Designing a nanobody against an anti-sigma factor antagonist

Greasy side chains need shelter from water, while charged and polar groups need partners to replace the water they give up. This site, on an anti-sigma factor antagonist from a candidate division Zixibacteria bacterium, poses both problems, because tryptophan and isoleucine lie among serines and basic residues.

The target sequence is: MKLNTYEKDGIDVVEVKGQLMGGPDTGELDEKLYSIIGKERKKAVVDLKDCDWINSSGLSILIHHYKKFKDAGGELKLANLTNKVERIMVISRLTEVFDVKDSVEEAIKAFD

The starting nanobody is: EVQLVESGGGLVQPGGSLRLSCAASGYTSSIDQMGWYRQAPGKGREFVAAIDVDGDTEYADSVKGRFTISRDNSKNTVYLQMNSLRAEDTAVYYCAAEVLYGGATEYWGQGTQVTVSS

Predicted complex (target, then binder):
Amino acid sequence: MKLNTYEKDGIDVVEVKGQLMGGPDTGELDEKLYSIIGKERKKAVVDLKDCDWINSSGLSILIHHYKKFKDAGGELKLANLTNKVERIMVISRLTEVFDVKDSVEEAIKAFD
Amino acid sequence: EVQLVESGGGLVQPGGSLRLSCAASGYTSSIDQMGWYRQAPGKGREFVAAIDVDGDTEYADSVKGRFTISRDNSKNTVYLQMNSLRAEDTAVYYCAAEVLYGGATEYWGQGTQVTVSS
């Protein structure tokens, strides 16, 4: 798993590349999302266009940070689910939990 | 419930090969993914390889081109063929099964030791 991050229109975007499976290499993702909660706007998009595999530990990381953003008065949105990740979220009944957008641009626009 | 039994671990020299097996039993029709994870002494458990019901596979970067995961559907068995083994591949290898329907659940085997040493 590799990360790339940038800011657009005051929104932090975190690109997750590869697979999100839990374990030691997810510490960087945890640290980055936690640092965004410390910002005044507390708004983030997780871009999953290059994430082609997720397991239950990976889902738990996303759920954990979704809740942390909400509790802090911010919001975390997901964008660009691959077919595999989308199917996994459907069967796990997580599409009702996350705010999922078709693109990063749409996710950024959805922050009023 | 799902039970997983790993086998095939052992001692092998650098550059050698080893094949791990994981046999699933119990409520196996609910399994969405099966995979291999490994844990070296003093380290966290890390992803190695996975295969899903459609036969799609995924690998950790550190093992791509050296390890191959495969599945025997008639036996509910998943294999990990490990070639070009290195000292850093020394670990306990765990089989896992992911049941994702209705909320994600993981089932784990007991682990099998792989030691790569001169």

Residues are numbered sequentially along each chain, not by an antibody scheme. Nothing here is measured: every structure and every change in binding is computed. Each mutant is built on the template, the best design so far, and compared with it. Mutations always belong to the binder.

Binder D52, in CDR2, lies against target W53 and forms a salt bridge with target K84. Is D52I predicted to be a poorer binder than the template? Yes, a poorer binder. The isoleucine reaches target W53, I88 and I91, but neither it nor binder D56 pairs with K84. The added nonpolar contact apparently cannot repay the lost charge pairing.

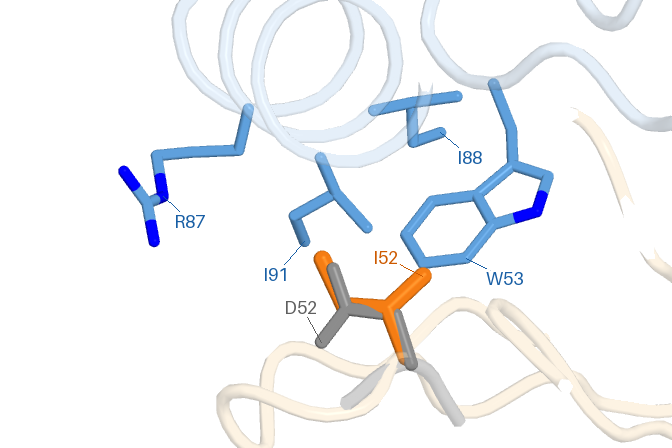
D52I near target W53, R87, I88 and I91, with the old binder overlaid on the new pose; old side chains are gray, new ones orange and target residues blue. The close-ups each come from a single predicted structure, whose polar contacts are dashed; some don't hold up in repeat predictions, and the text doesn't count them.

Binder I51 grazes target W53, D56 touches W53 and pairs with target K84, and L100 in CDR3 contacts target I88, I91 and S92. Does I51G+D56Q+L100I make the modelled association less stable? Yes, much less stable. Neutral Q56 loses the salt bridge, and I100 loses the backbone hydrogen bond to S92. Glycine may also loosen CDR2, but the effects cannot be separated.

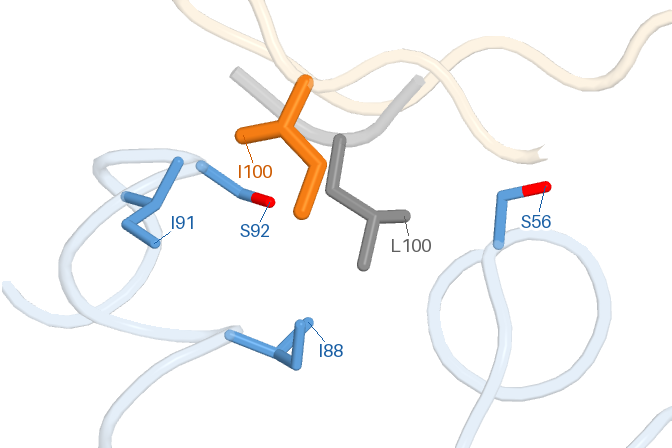
L100I with target S56, I88, I91 and S92.

Binder L100 rests on target I88 and I91. Is L100Y expected to retain less affinity? No, about the same. The tyrosine adds contact with target N55 and L59 and hydrogen-bonds to the I54 backbone, while CDR3 loses backbone bonds to target I91 and S92. A ring evidently fits, with gains and losses probably cancelling.

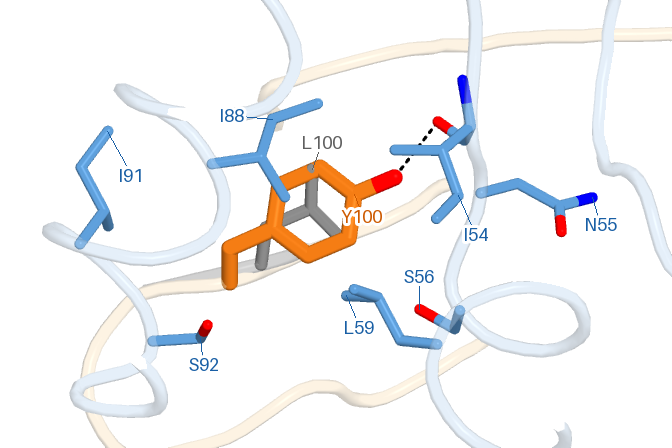
L100Y among target I54, N55, L59, I88 and I91.

Binder D32 in CDR1 skims target R87 and I91, E58 lies on target Q19 and W53, and Y59 brushes Q19. Should D32I+E58W+Y59I be considered a predicted gain of binding? No, it loses heavily. W58 contacts target W53, K84 and R87, but the binder shifts, breaking hydrogen bonds from its Q33 and Y37. The bulky tryptophan may be responsible, though it is not tested alone.

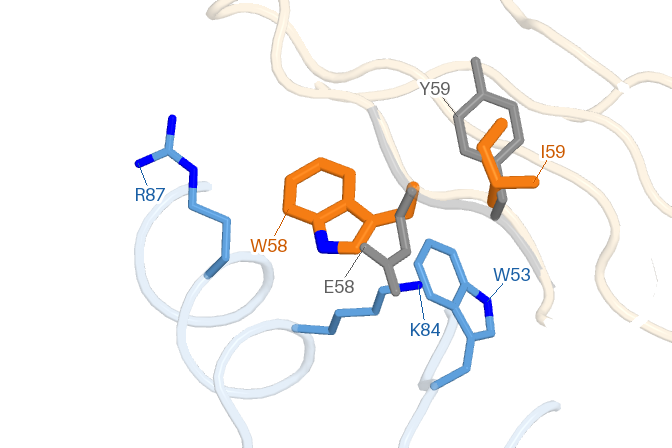
E58W+Y59I with target W53, K84 and R87, the old binder overlaid on the new pose.

Binder D56 touches target W53 and pairs with target K84. Is D56E a poorer binder in the model? No, an equivalent one. Glutamate keeps both interactions, suggesting that charge matters more here than exact length.

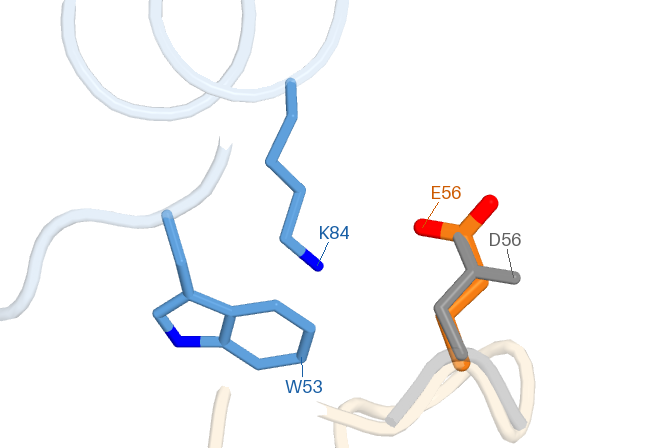
D56E beside target W53 and K84.

Small binder A50 sits against target W53. Is A50W predicted to destabilize the association? Yes, greatly. The new ring touches target M21, W53 and N55, but binder Q33, L100 and G102 lose hydrogen bonds to the target. It probably acts as a wedge where there is little room.

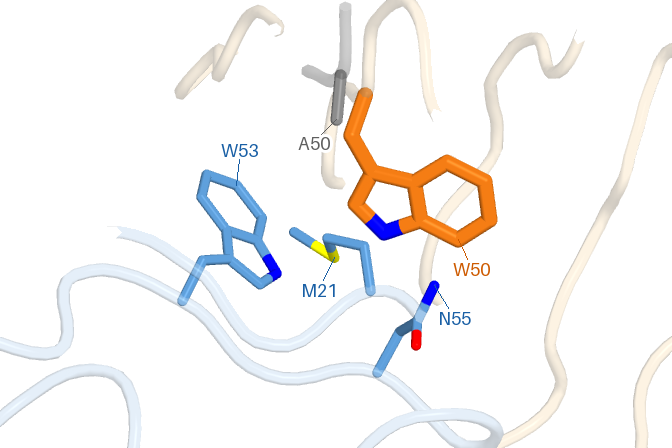
A50W with target M21, W53 and N55.

Binder Y101 only brushes target I91. Does Y101R retain less computed affinity? No, about the same. Arginine settles against I91 while binder L100 and G102 lose their contacts with it, which looks like an even exchange.

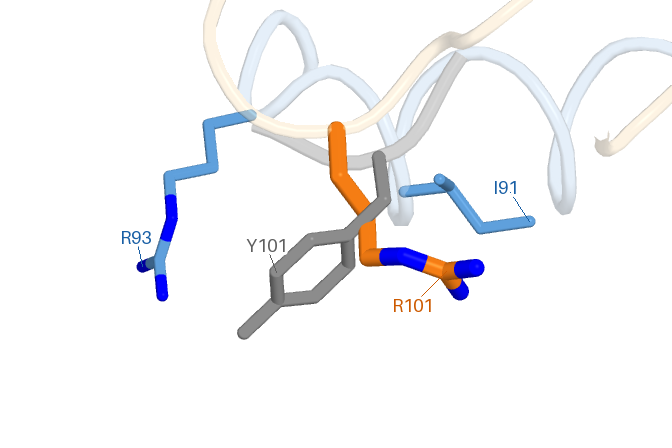
Y101R near target I91 and R93.

Binder E58 lies on target Q19 and W53, close to the like charge of the target's own D52. Does E58Y count as a predicted gain of binding? No, it is a large loss. Tyrosine contacts target W53 and K84, and binder D56 loses its hold on both. The ring seems to displace a useful neighbor, outweighing any relief from repulsion.

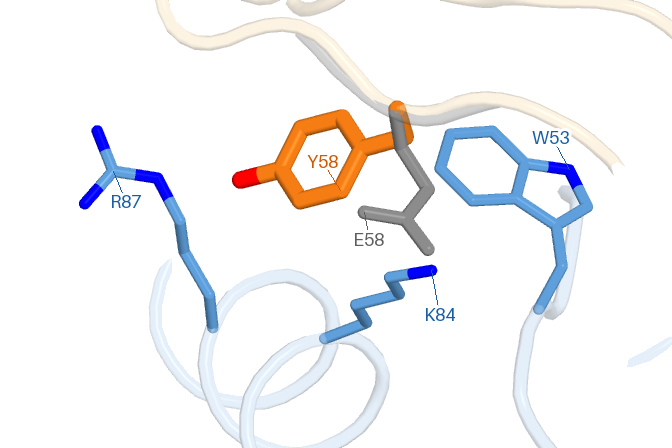
E58Y with target W53, K84 and R87, the old binder overlaid on the new pose.

Binder D32 makes only glancing contact with target R87 and I91. Is D32G expected to be a poorer binder? Yes, far poorer. No reliable binding arrangement emerges. Such faint contacts do not explain the loss, although glycine may leave CDR1 too flexible.

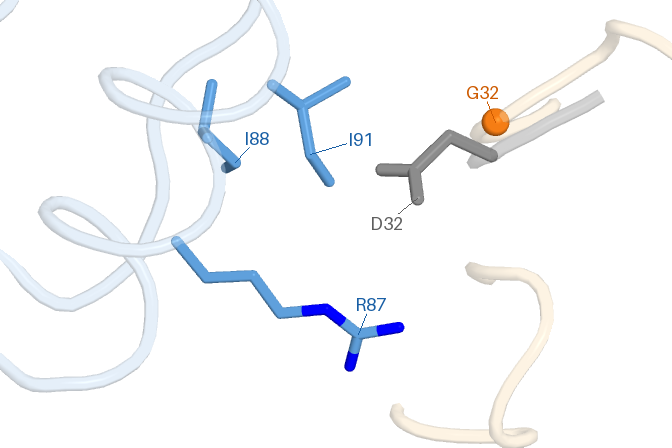
D32G near target R87, I88 and I91.

Binder Q33 hydrogen-bonds to target W53 and the I54 backbone, D56 pairs with target K84, and Y101 grazes target I91. Does Q33R+D56T+Y101F make the modelled association less stable? Yes, less stable. The binder moves: R33 keeps the I54 bond, T56 turns to target R87, and F101 meets target R93. Losing an acid and adding a base near K84 may hurt, but no mutation is isolated.

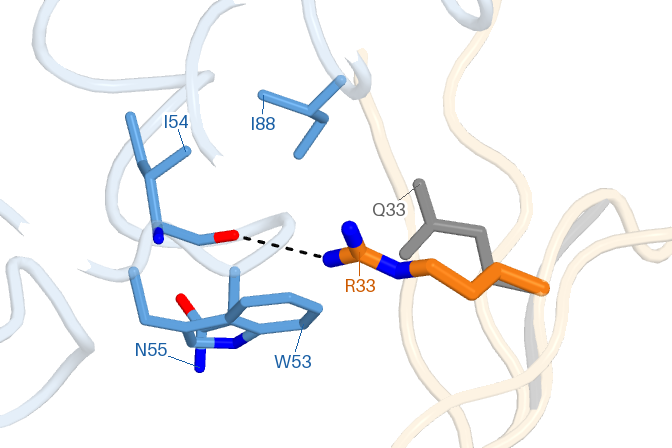
Q33R with target W53, I54, N55 and I88, the old binder overlaid on the new pose.

Binder D56 offers a carboxylate to target K84 while touching W53. Is D56Y predicted to retain less affinity? Yes, it retains less. Tyrosine forms no salt bridge and scarcely reaches W53, and CDR3 loses backbone bonds. Since glutamate is tolerated here, the missing charge is a likely cause.

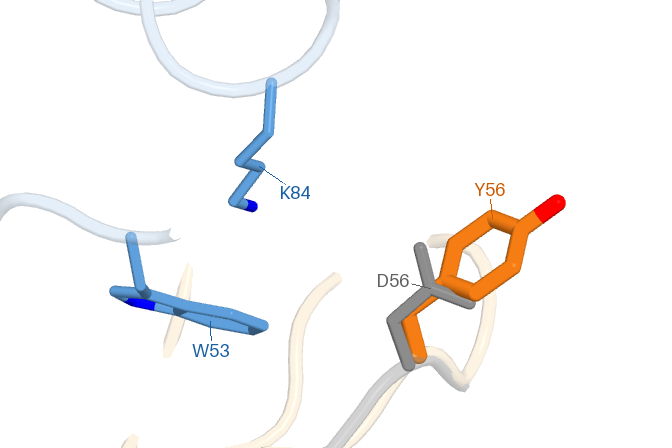
D56Y near target W53 and K84.

Binder E58 contacts target Q19 and W53, with the acidic target D52 nearby. Should E58N be considered a gain in computed binding? No, binding is neutral. Asparagine stays on W53 and hydrogen-bonds to target D52, but leaves Q19. A compact polar group seems to fit where rings do not, though removing the repulsion brings no net benefit.

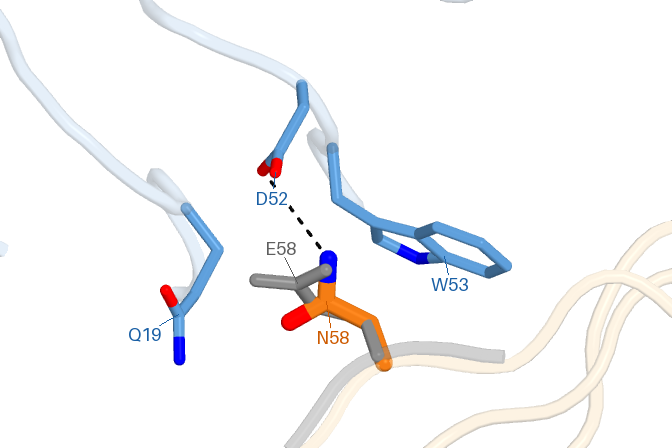
E58N with target Q19, D52 and W53.

Binder D32 skims target R87 and I91, E98 touches target N55 and hydrogen-bonds to S56, and L100 rests on target I88 and I91. Is D32Y+E98Q+L100F predicted to be a poorer binder? No, it is a better binder and becomes the template. Y32 hydrogen-bonds to R87 and lies across R87, I88 and I91. Q98 keeps the glutamate's bonds without its charge, F100 extends to target N55, S56 and L59, and binder D54 now pairs with R87. Fuller cover of the nonpolar patch plausibly helps, but the credit belongs to the set.

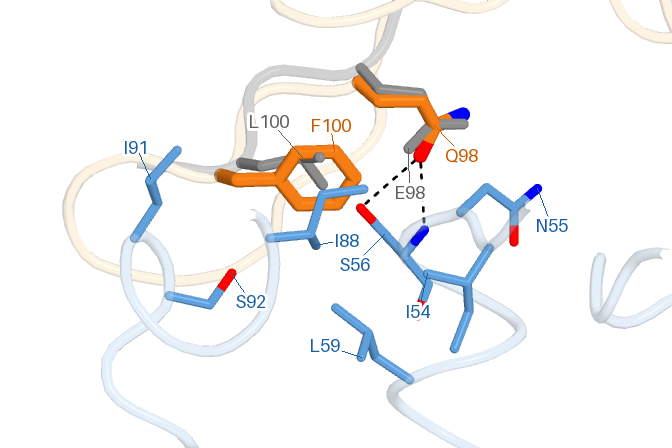
L100F+E98Q with target N55, S56, L59, I88 and I91.

In this template, the backbone of binder Y59 hydrogen-bonds to target Q19. Does Y59D make the modelled association less stable? No, it becomes more stable, and the mutation is carried forward. The aspartate hardly reaches Q19, and a few contacts elsewhere disappear, so the contacts do not explain the improvement.

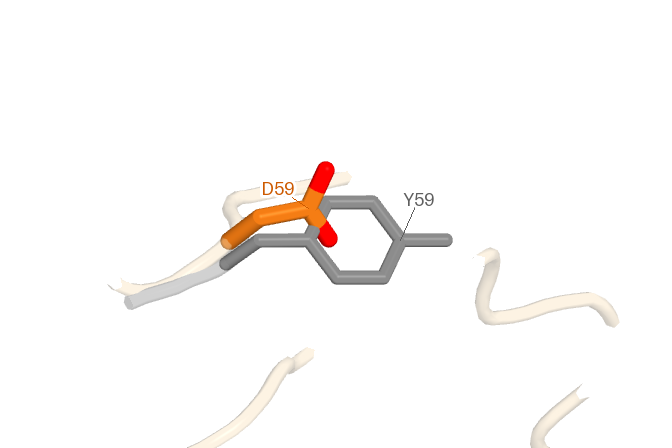
Y59D, with no target residue close enough to be drawn.

Binder D52 still touches target W53 and pairs with K84, now with Y32 in place. Is D52I expected to retain less affinity on this template? Yes, much less. Isoleucine again trades the salt bridge for target I88 and I91, and binder Y32 leaves target R87 for S56 and S92. Competition with Y32 for the same surface may add to the cost.

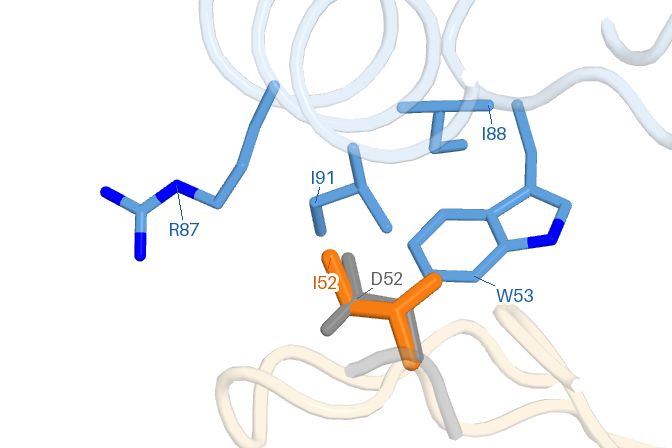
D52I with target W53, R87, I88 and I91, the old binder overlaid on the new pose.

Binder Y101 remains in faint contact with target I91. Is Y101N a predicted gain of binding? No, binding is neutral. Asparagine is equally peripheral, and new backbone bonds from binder G102 and G103 to target I91 and S92 bring no clear advantage. The ring itself appears dispensable.

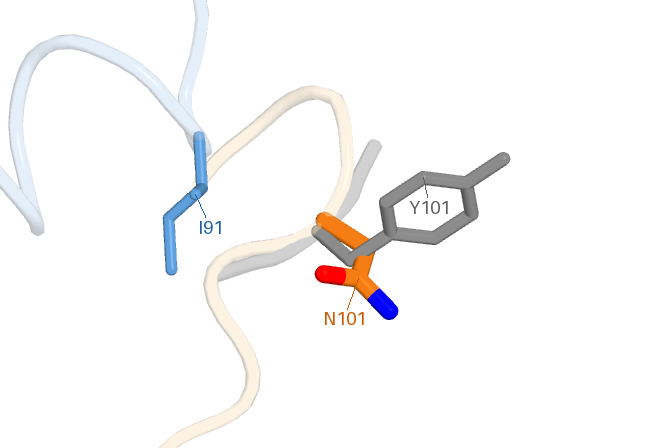
Y101N beside target I91.

The template keeps Y101, at the edge of target I91. Is Y101L a poorer binder in the model? Yes, far poorer. Leucine finds no lasting contact, and binder Y32 loses target R87 and I91. As tyrosine, arginine and asparagine are all tolerated, a polar group may help keep the loop in position.

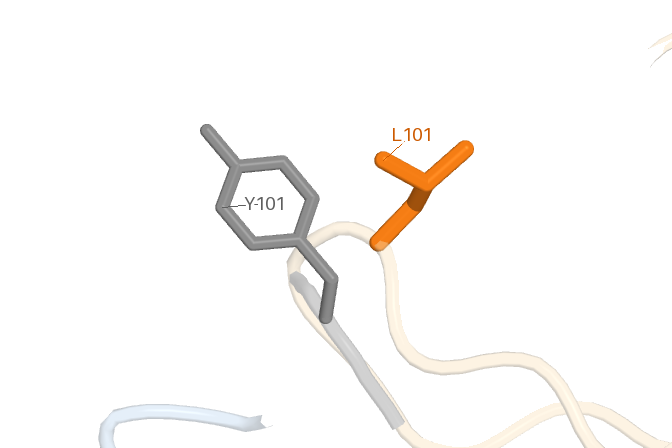
Y101L, the old binder overlaid on the new pose, with no target residue close enough to be drawn.

Binder I51 grazes target W53, D52 pairs with target K84, and A104 rests on target S56. Is I51F+D52Y+A104S predicted to destabilize the association? Yes, severely. The model cannot place this mutant with confidence. Removing the acid at 52 is a reasonable suspect, given D52I, but the other mutations may contribute.

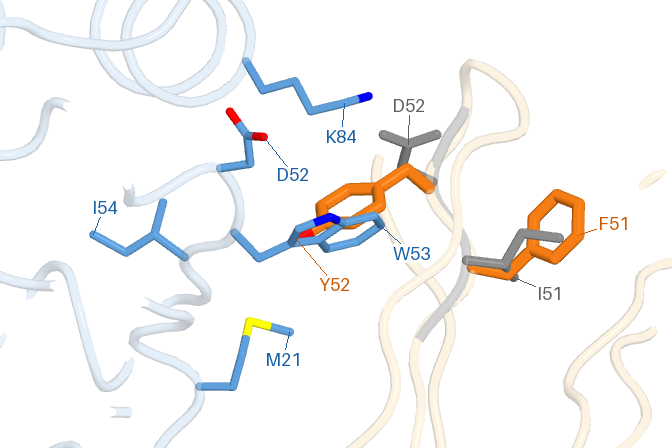
D52Y+I51F laid onto the template's pose, near target M21, D52, W53, I54 and K84.

Binder A50 sits against target W53, while T105 brushes target S56 and E106 lies on it. Does A50L+T105L+E106R retain less computed affinity? Yes, far less. No dependable pose is found, so there are no new contacts to read. Crowding at 50 would agree with A50W, but the charge reversal at 106 could also matter.

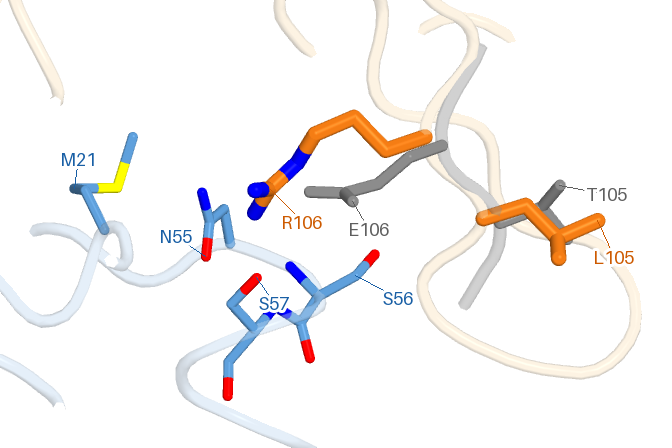
E106R+T105L laid onto the template's pose, near target M21, N55, S56 and S57.

The best design is D32Y+Y59D+E98Q+L100F, which has a confidently modelled interface and is predicted to bind far better than the starting nanobody.

Its sequence is: EVQLVESGGGLVQPGGSLRLSCAASGYTSSIYQMGWYRQAPGKGREFVAAIDVDGDTEDADSVKGRFTISRDNSKNTVYLQMNSLRAEDTAVYYCAAQVFYGGATEYWGQGTQVTVSS

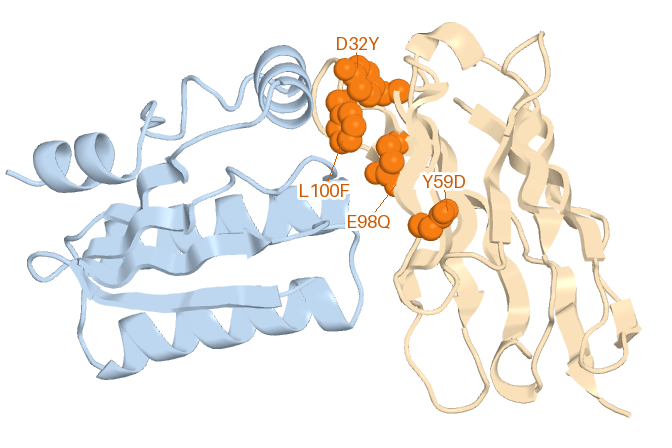
The whole final complex, with the target pale blue, the binder pale orange and the side chains that differ from the start as orange spheres.

The predictions favor a binder that covers the target's nonpolar patch while keeping its nearby bases paired. Aromatic side chains at binder 32 and 100 lie over target I88 and I91, with Y32 also bonding to R87 and F100 reaching L59, although their benefit appears only together and alongside Q98. Acids at binder 52 and 56 suit target K84, and binder D54 meets R87. Polar binder Q33, Y37 and Q98 supply hydrogen bonds along target I54, N55 and S56, while binder F47 covers target Q19 and M21.

Around target W53, the predictions favor a small residue at binder 50 and a modest polar one at 58. Aspartate is preferred to tyrosine at binder 59, for reasons that remain unclear. They argue against large rings at 50 or 58, glycine at 32, leucine at 101, and trading the salt bridges with K84 for nonpolar bulk.